Engineer: The target is Aec69, with this sequence: MIHLFKTCIITGVILGLTWSAPLRAQDQRYIGIRNTDTIWLPGNICAYQFRLDNGGNGEGFGPLTITLQLKDKYGQTLVTRKMETEAFGDSNATRTTDAFLETECVENVATTEIIKATEESNGHRVSLPLSVFDPQDYHPLLITVSGKNVN

The starting nanobody, numbered sequentially along its chain, is: QVQLVESGGGSVQAGGSLRLSCAASGQTYSIYYMGWFRQAPGKEREGVAALNTKSGRTYYADSVKGRFTVSLDNAKNTVYLQMNSLKPEDTALYYCAAFESWGTATNNEDGRDYWGQGTQVTVSA

Predicted structure:
């Protein structure tokens, strides 16, 4: 009689199915990116330093190639250049990497826009969705992502 | 922190050669650019030659291309400036500089620029 209630309660432990829903973790890799410095080099070369931070699901990145446009305040493209990174984000010690965009110094740079990215993965160059980038609101150079407005 | 010690300055006649050295010590793994800058009396400091310590890429002022060579000995953490075919216009105080990546050397700190004390180069006609 009282034992029937205990047996029914034990049978109700099938509720273990509810625990599988909370395991839906974030399923995208994520890169915080900010401009941290600009270095003037001999020969009128500007090196724009960027910091990339793997803030996502803990999956690292292979070496990146990122195509950037430097733009004036009217959105006119002044220069287009590629920036390369090392692999990063496999551990807390390698969570961040720095990369440099090197180009001839030009006047009136107001922003930089990420327009394309690729990753080296298992010896293959693979397209990287631009949605992984999260530009940080930081000086001295504003970063934007091509096509990243509301989504 | 990083310390820079310069040597190799001196006096030379036009057409001569000098080799400057800059030994870096301390936490040098975060240094991404090293190079040489100069300042003549009454002029602003200008870049002469630099290198990217990771890629080995070099950068030169137009006024020194073909005459000066910058190089790095990683084993000694020493950057060199070989100056050939020197001209009186090369007379200046030469500074070694090193540029640290932001936030990599000392958690929660901005990157830093390091400068040597300078070494005098004098080129007589």
């Amino acid at each position: 009689m009282i034992h029937l209630f205990k047996t029914c309660i034990i049978t109700g432990v099938i509720l273990g199915l509810t625990w599988s829903a909370p395991l839906r973790a974030q399923d995208q890799r994520y890169i915080g990116i900010r401009n941290t410095d600009t270095i003037w080099l001999p020969g009128n070369i500007c090196a724009y330093q960027f910091r990339l931070d793997n803030g996502g699901n803990g999956e690292g990145f292979g070496p990146l190639t990122i195509t950037l446009q430097l733009k004036d305040k009217y959105g006119q493209t002044l220069v287009t250049r590629k920036m390369e990174t090392e692999a990063f984000g496999d551990s807390n010690a390698t969570r961040t990497t720095d990369a440099f965009l090197e180009t001839e110094c030009v006047e009136n740079v107001a922003t930089t826009e990420i327009i394309k990215a690729t990753e080296e993965s298992n010896g293959h160059r693979v397209s990287l969705p631009l949605s992984v980038f999260d530009p940080q609101d930081y000086h001295p150079l504003l970063i934007t992502v091509s096509g990243k407005n509301v989504n | 922190q990083v310390q820079l010690v310069e040597s190799g300055g001196g006096s030379v006649q036009a057409g001569g050669s000098l080799r400057l050295s800059c030994a870096a010590s301390g936490q040098t793994y975060s240094i991404y650019y090293m190079g040489w800058f100069r300042q003549a009396p009454g002029k602003e400091r200008e870049g002469v030659a630099a290198l990217n310590t990771k890629s080995g890429r070099t950068y030169y002022a137009d006024s020194v291309k073909g005459r000066f060579t910058v190089s790095l000995d990683n084993a000694k953490n020493t950057v060199y400036l070989q100056m050939n075919s020197l001209k009186p216009e090369d007379t200046a105080l030469y500074y070694c500089a090193a540029f640290e990546s932001w936030g990599t050397a000392t958690n929660n700190e901005d990157g830093r620029d390091y400068w040597g004390q300078g070494t005098q180069v004098t080129v007589s006609a």

Analyst: Every structure and binding outcome here is computed, not measured.

Engineer: What does the first trial, K54P+R57F+Y59K, do?

Analyst: It is predicted to bind far worse, and the model cannot place it reliably. The swaps remove CDR2's salt bridges, from Lys54 to target Glu86 and from Arg57 to target Glu102. They also remove Tyr59, which lies against target Leu41, Pro42 and Ile45 and hydrogen-bonds to Glu102. Any of these losses could matter.

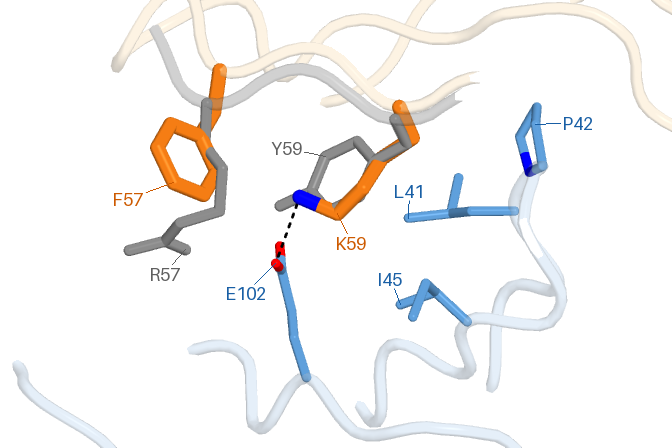
Y59K and R57F near target Leu41, Pro42, Ile45 and Glu102, with old side chains gray, new ones orange and target residues blue. Here and below, any dashes link polar atoms that lie close in one sampled model; the description keeps to bonds found in a majority of the models.

Engineer: How about Y33W+Y59F?

Analyst: That scores below the start. In CDR1, Trp33 keeps tyrosine's contacts with target Ile39, Leu41, Ala47 and Phe100 and still hydrogen-bonds to Glu102. Phe59, lacking a hydroxyl, loses its bond to Glu102 and also leaves Pro42, while binder Phe99 leaves target Ile39. The bulkier tryptophan may shift the fit, but the swaps aren't separated.

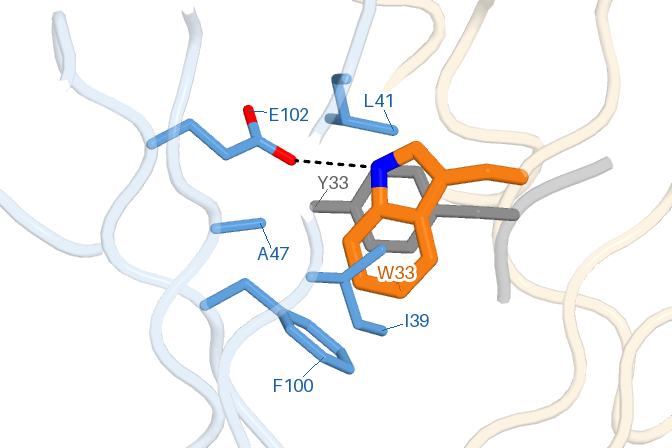
Y33W with target Ile39, Leu41, Ala47, Phe100 and Glu102.

Engineer: And W102P+N108D, in CDR3?

Analyst: Predicted binding is about unchanged, so the start remains the running best. Pro102 keeps tryptophan's contact with target Thr36 but loses those with Arg51, including a backbone hydrogen bond. Binder position 108 has no lasting contact either way, and binder Tyr32 gains one with target Asp98. The large ring seems dispensable.

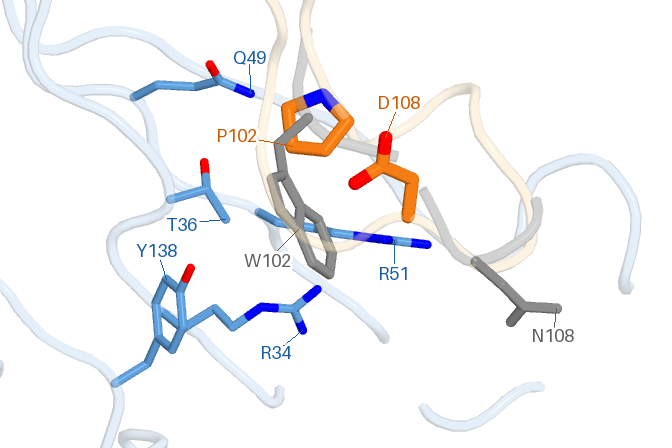
W102P and N108D with target Arg34, Thr36, Gln49, Arg51 and Tyr138.

Engineer: What happens with Y32V?

Analyst: It is expected to enhance affinity and becomes the running best. This CDR1 position rests against target Phe100 both before and after. A compact, nonpolar valine may fit that ring more comfortably, though the contacts alone don't explain the gain.

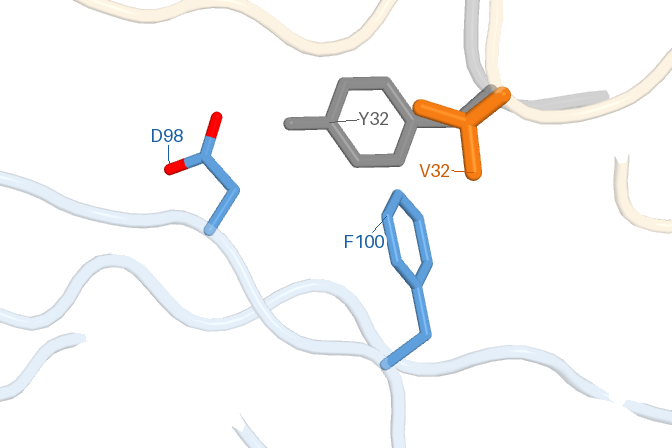
Y32V beside target Asp98 and Phe100.

Engineer: From there, V32I+Y33K?

Analyst: The pair is far less likely to bind, by the model, which finds no dependable arrangement. Binder Tyr33 covers a largely hydrophobic patch of the target, and a charged, flexible lysine is probably a poor substitute, even with target Glu102 nearby. Isoleucine's share is unknown.

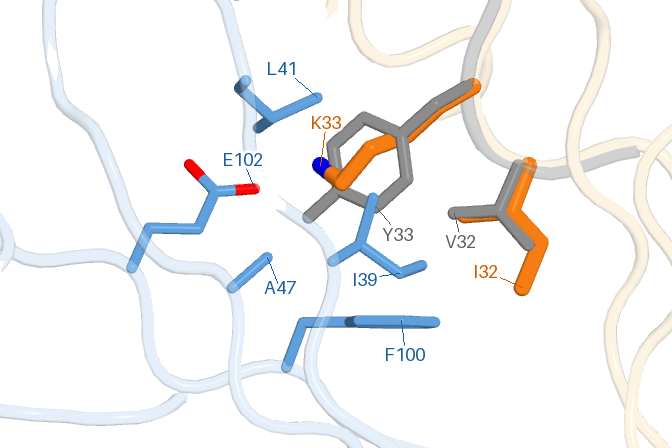
Y33K and V32I, overlaid on the earlier design's pose, with target Ile39, Leu41, Ala47, Phe100 and Glu102.

Engineer: What about A50V+F99E+G111N?

Analyst: It scores level with the running best and isn't kept. In CDR2, Val50 meets target Pro42 just as alanine does. In CDR3, Glu99 retains the contact with target Ile39 but brings a negative charge near Asp37, while Asn111 loses glycine's faint touch on that aspartate. The swaps may each be tolerated, or their effects may cancel.

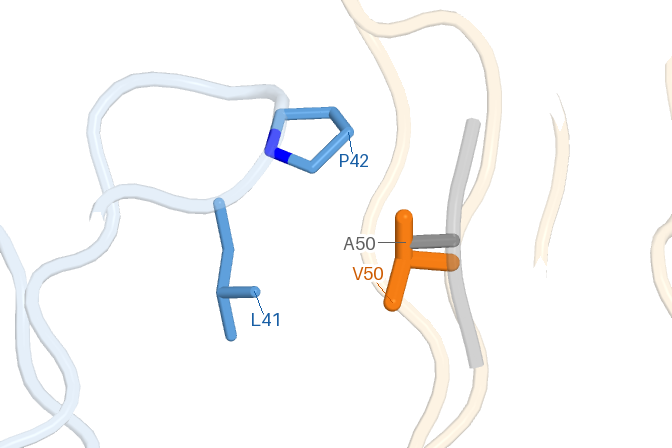
A50V next to target Leu41 and Pro42.

Engineer: How does V32M+S101N+G103E fare?

Analyst: It is computed to be strongly unfavorable. Met32 still reaches target Phe100. In CDR3, Asn101 touches target Asp98 without serine's hydrogen bond. Glu103 loses glycine's backbone bond to target Arg51 and only grazes it, despite their opposite charges. The loop may need small residues here, though methionine could also be responsible.

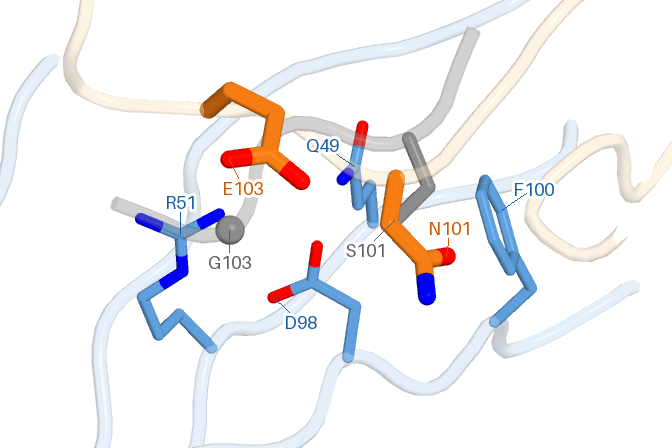
S101N and G103E with target Gln49, Arg51, Asp98 and Phe100.

Engineer: And Y33P+W102E?

Analyst: That is expected to reduce affinity sharply, and the complex becomes too uncertain to read contacts from. Proline can supply neither Tyr33's broad ring nor its hydrogen bond to target Glu102. Binder Trp102, whose backbone bonds to target Arg51, changes too, so the cause isn't isolated.

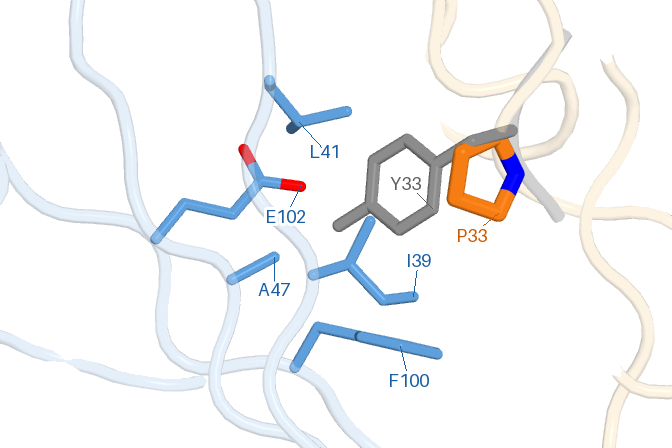
Y33P, overlaid on the earlier design's pose, with target Ile39, Leu41, Ala47, Phe100 and Glu102.

Engineer: What does V32L do alone?

Analyst: It scores far below the running best. Leucine still touches target Phe100, so the contacts don't account for the drop. Size alone is an unlikely reason, since the larger tyrosine serves in the start. Perhaps valine's branching close to the backbone suits this loop.

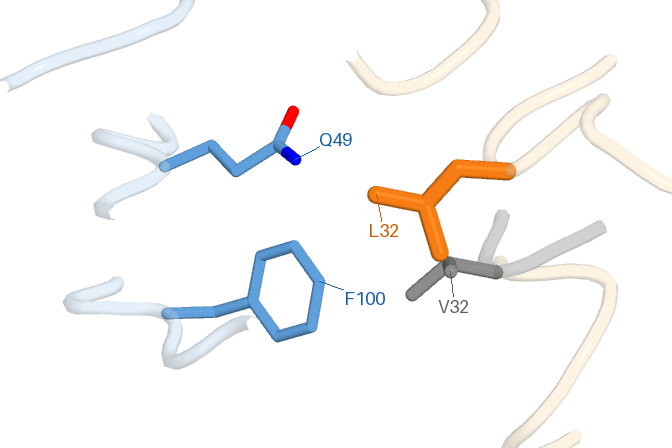
V32L near target Gln49 and Phe100.

Engineer: And Y33M?

Analyst: The design is predicted to bind much worse. Methionine keeps target Leu41 and Phe100 but loses Ile39, Ala47 and Glu102, hydrogen bond included. This lone swap suggests that hydrophobicity isn't enough: the site seems to need a broad ring with a polar tip.

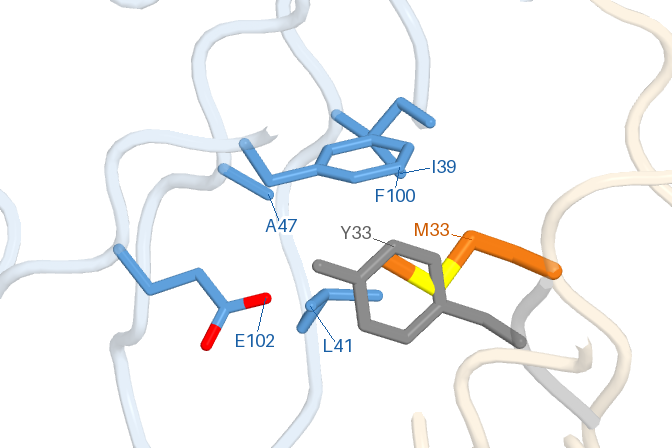
Y33M with target Ile39, Leu41, Ala47, Phe100 and Glu102.

Engineer: What comes of Y59K+S101Y?

Analyst: By the model, it is much less likely to bind, and no trustworthy placement emerges. Lysine again replaces the ring lying on target Leu41, Pro42 and Ile45, while a bulky tyrosine replaces the serine bonded to target Asp98. Both Lys59 variants fare poorly, which hints that this patch prefers a ring, but each carries other swaps.

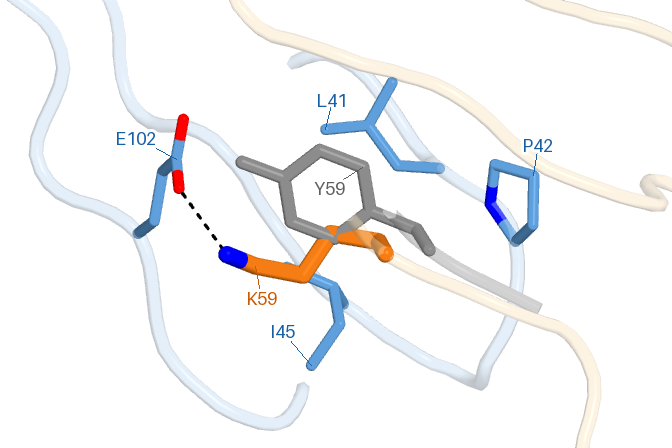
Y59K with target Leu41, Pro42, Ile45 and Glu102.

Engineer: How about W102P+T104P?

Analyst: The pair is computed to be favorable and becomes the running best. Pro102 gives up the backbone bond to target Arg51 and brushes Gln49, Arg51 and Asp98. Pro104 skims target Arg51, Ala93 and Thr96, where threonine has no stable contact.

Elsewhere, binder Glu109 gains a salt bridge to target Arg34 and a contact with Thr36, and binder Phe99 reaches target Phe100. Binder Tyr33 and Tyr59 give up some packing. Prolines restrict the backbone and may hold CDR3 in a useful shape. Since W102P appears in an earlier neutral pair, the gain may depend on Pro104 or the Val32 background.

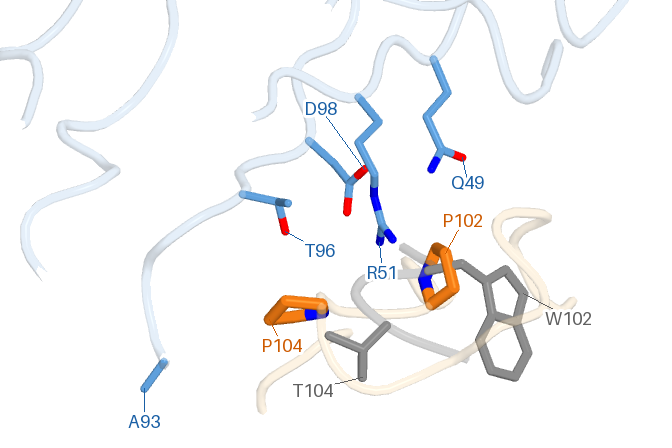
W102P and T104P with target Gln49, Arg51, Ala93, Thr96 and Asp98.

Engineer: What about N52D+T106L?

Analyst: It is expected to reduce affinity. In CDR2, Asn52's hydrogen bond to target Glu102 gives way to an aspartate facing a like charge, which probably repels. Leu106 loses threonine's light touch on target Arg51. Binder Glu109's bridge to target Arg34 also goes, so the cost may be spread across both loops.

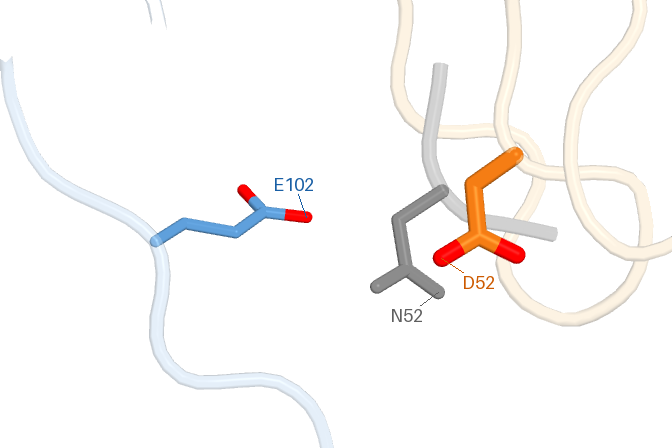
N52D beside target Glu102.

Engineer: And S30R+N108D+D110A?

Analyst: This is predicted to bind better and takes over as the running best. Binder Asp110 sits near the like charge of target Asp37, whereas alanine is neutral and lightly meets Thr36, Asp37 and Gln49. Binder positions 30 and 108 hold no persistent contact before or after. Relief of repulsion is a plausible reason, though not isolated, and the gain comes despite binder Ser101 losing its bond to target Asp98.

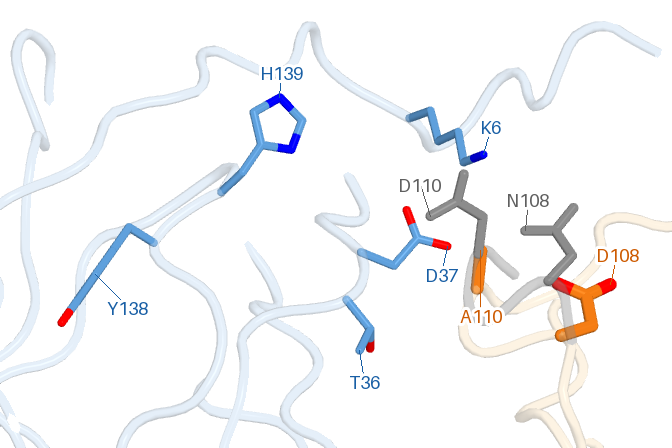
D110A and N108D with target Lys6, Thr36, Asp37, Tyr138 and His139.

Engineer: What does Y59F+D108E do?

Analyst: Expected affinity hardly moves, and the running best stands. Phe59 loses the hydrogen bond to target Glu102 but stays against Leu41, Pro42 and Ile45. Glu108 gains a backbone bond to target Arg51, while binder Gly111 loses one to Asp37. The ring at 59 may matter more than its hydroxyl, unless Glu108 compensates.

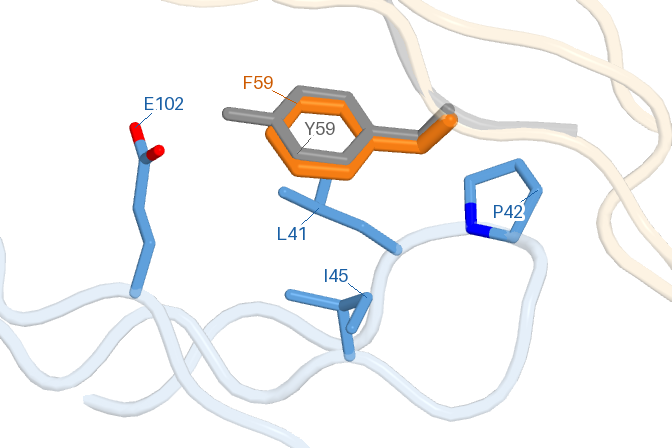
Y59F with target Leu41, Pro42, Ile45 and Glu102.

Engineer: And F99I+P104F?

Analyst: It scores below the running best. Ile99 keeps target Ile39 but no longer reaches Phe100. Phe104 settles against target Ala93 and Arg95, yet binder Pro102 leaves target Asp98 and binder Tyr59 leaves Pro42. Losing either the ring at 99 or the proline's rigidity could outweigh the new packing.

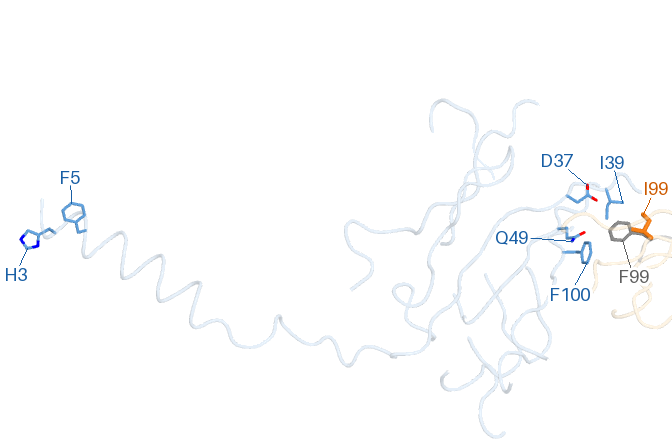
F99I with target His3, Phe5, Asp37, Ile39, Gln49 and Phe100.

Engineer: Which design is best overall?

Analyst: The one carrying S30R+Y32V+W102P+T104P+N108D+D110A. It is predicted to bind far better than the start, with a confidently modelled interface: QVQLVESGGGSVQAGGSLRLSCAASGQTYRIVYMGWFRQAPGKEREGVAALNTKSGRTYYADSVKGRFTVSLDNAKNTVYLQMNSLKPEDTALYYCAAFESPGPATNDEAGRDYWGQGTQVTVSA

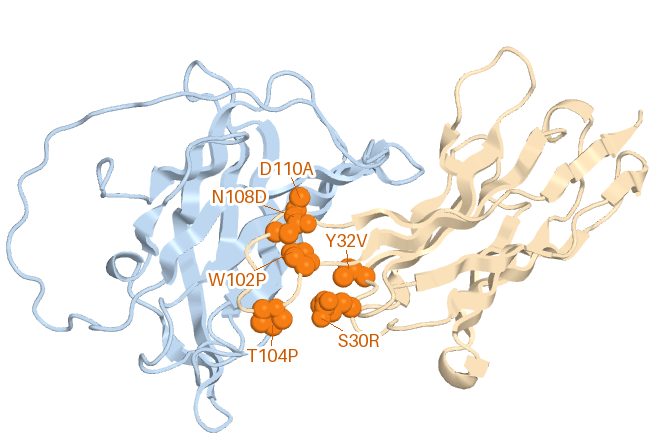
The whole final complex, with the target pale blue, the binder pale orange and side chains that differ from the start as orange spheres.

Engineer: So what does this target want from a binder?

Analyst: The predictions favor aromatic cover for its hydrophobic strand residues: binder Tyr33 over target Leu41, Ala47 and Phe100, and a ring at binder 59 over Leu41, Pro42 and Ile45. Target Phe100 also takes binder Val32 and Phe99. Target Glu102 suits hydrogen-bond donors and positive charge, supplied by binder Tyr33, Asn52, Arg57 and Tyr59.

In CDR3, they favor prolines at 102 and 104, small residues at 101 and 103, and a neutral residue at 110. That loop makes backbone bonds to target Thr36, Asp37, Gln49, Arg51 and Thr96, and its Glu109 pairs with target Arg34.

The clearest things to avoid, each shown by a lone swap, are leucine at binder 32 and methionine at 33. Combined swaps also argue against lysine at 33 or 59, proline at 33, and acids at 52 or 110, where they face the target's own negative charges.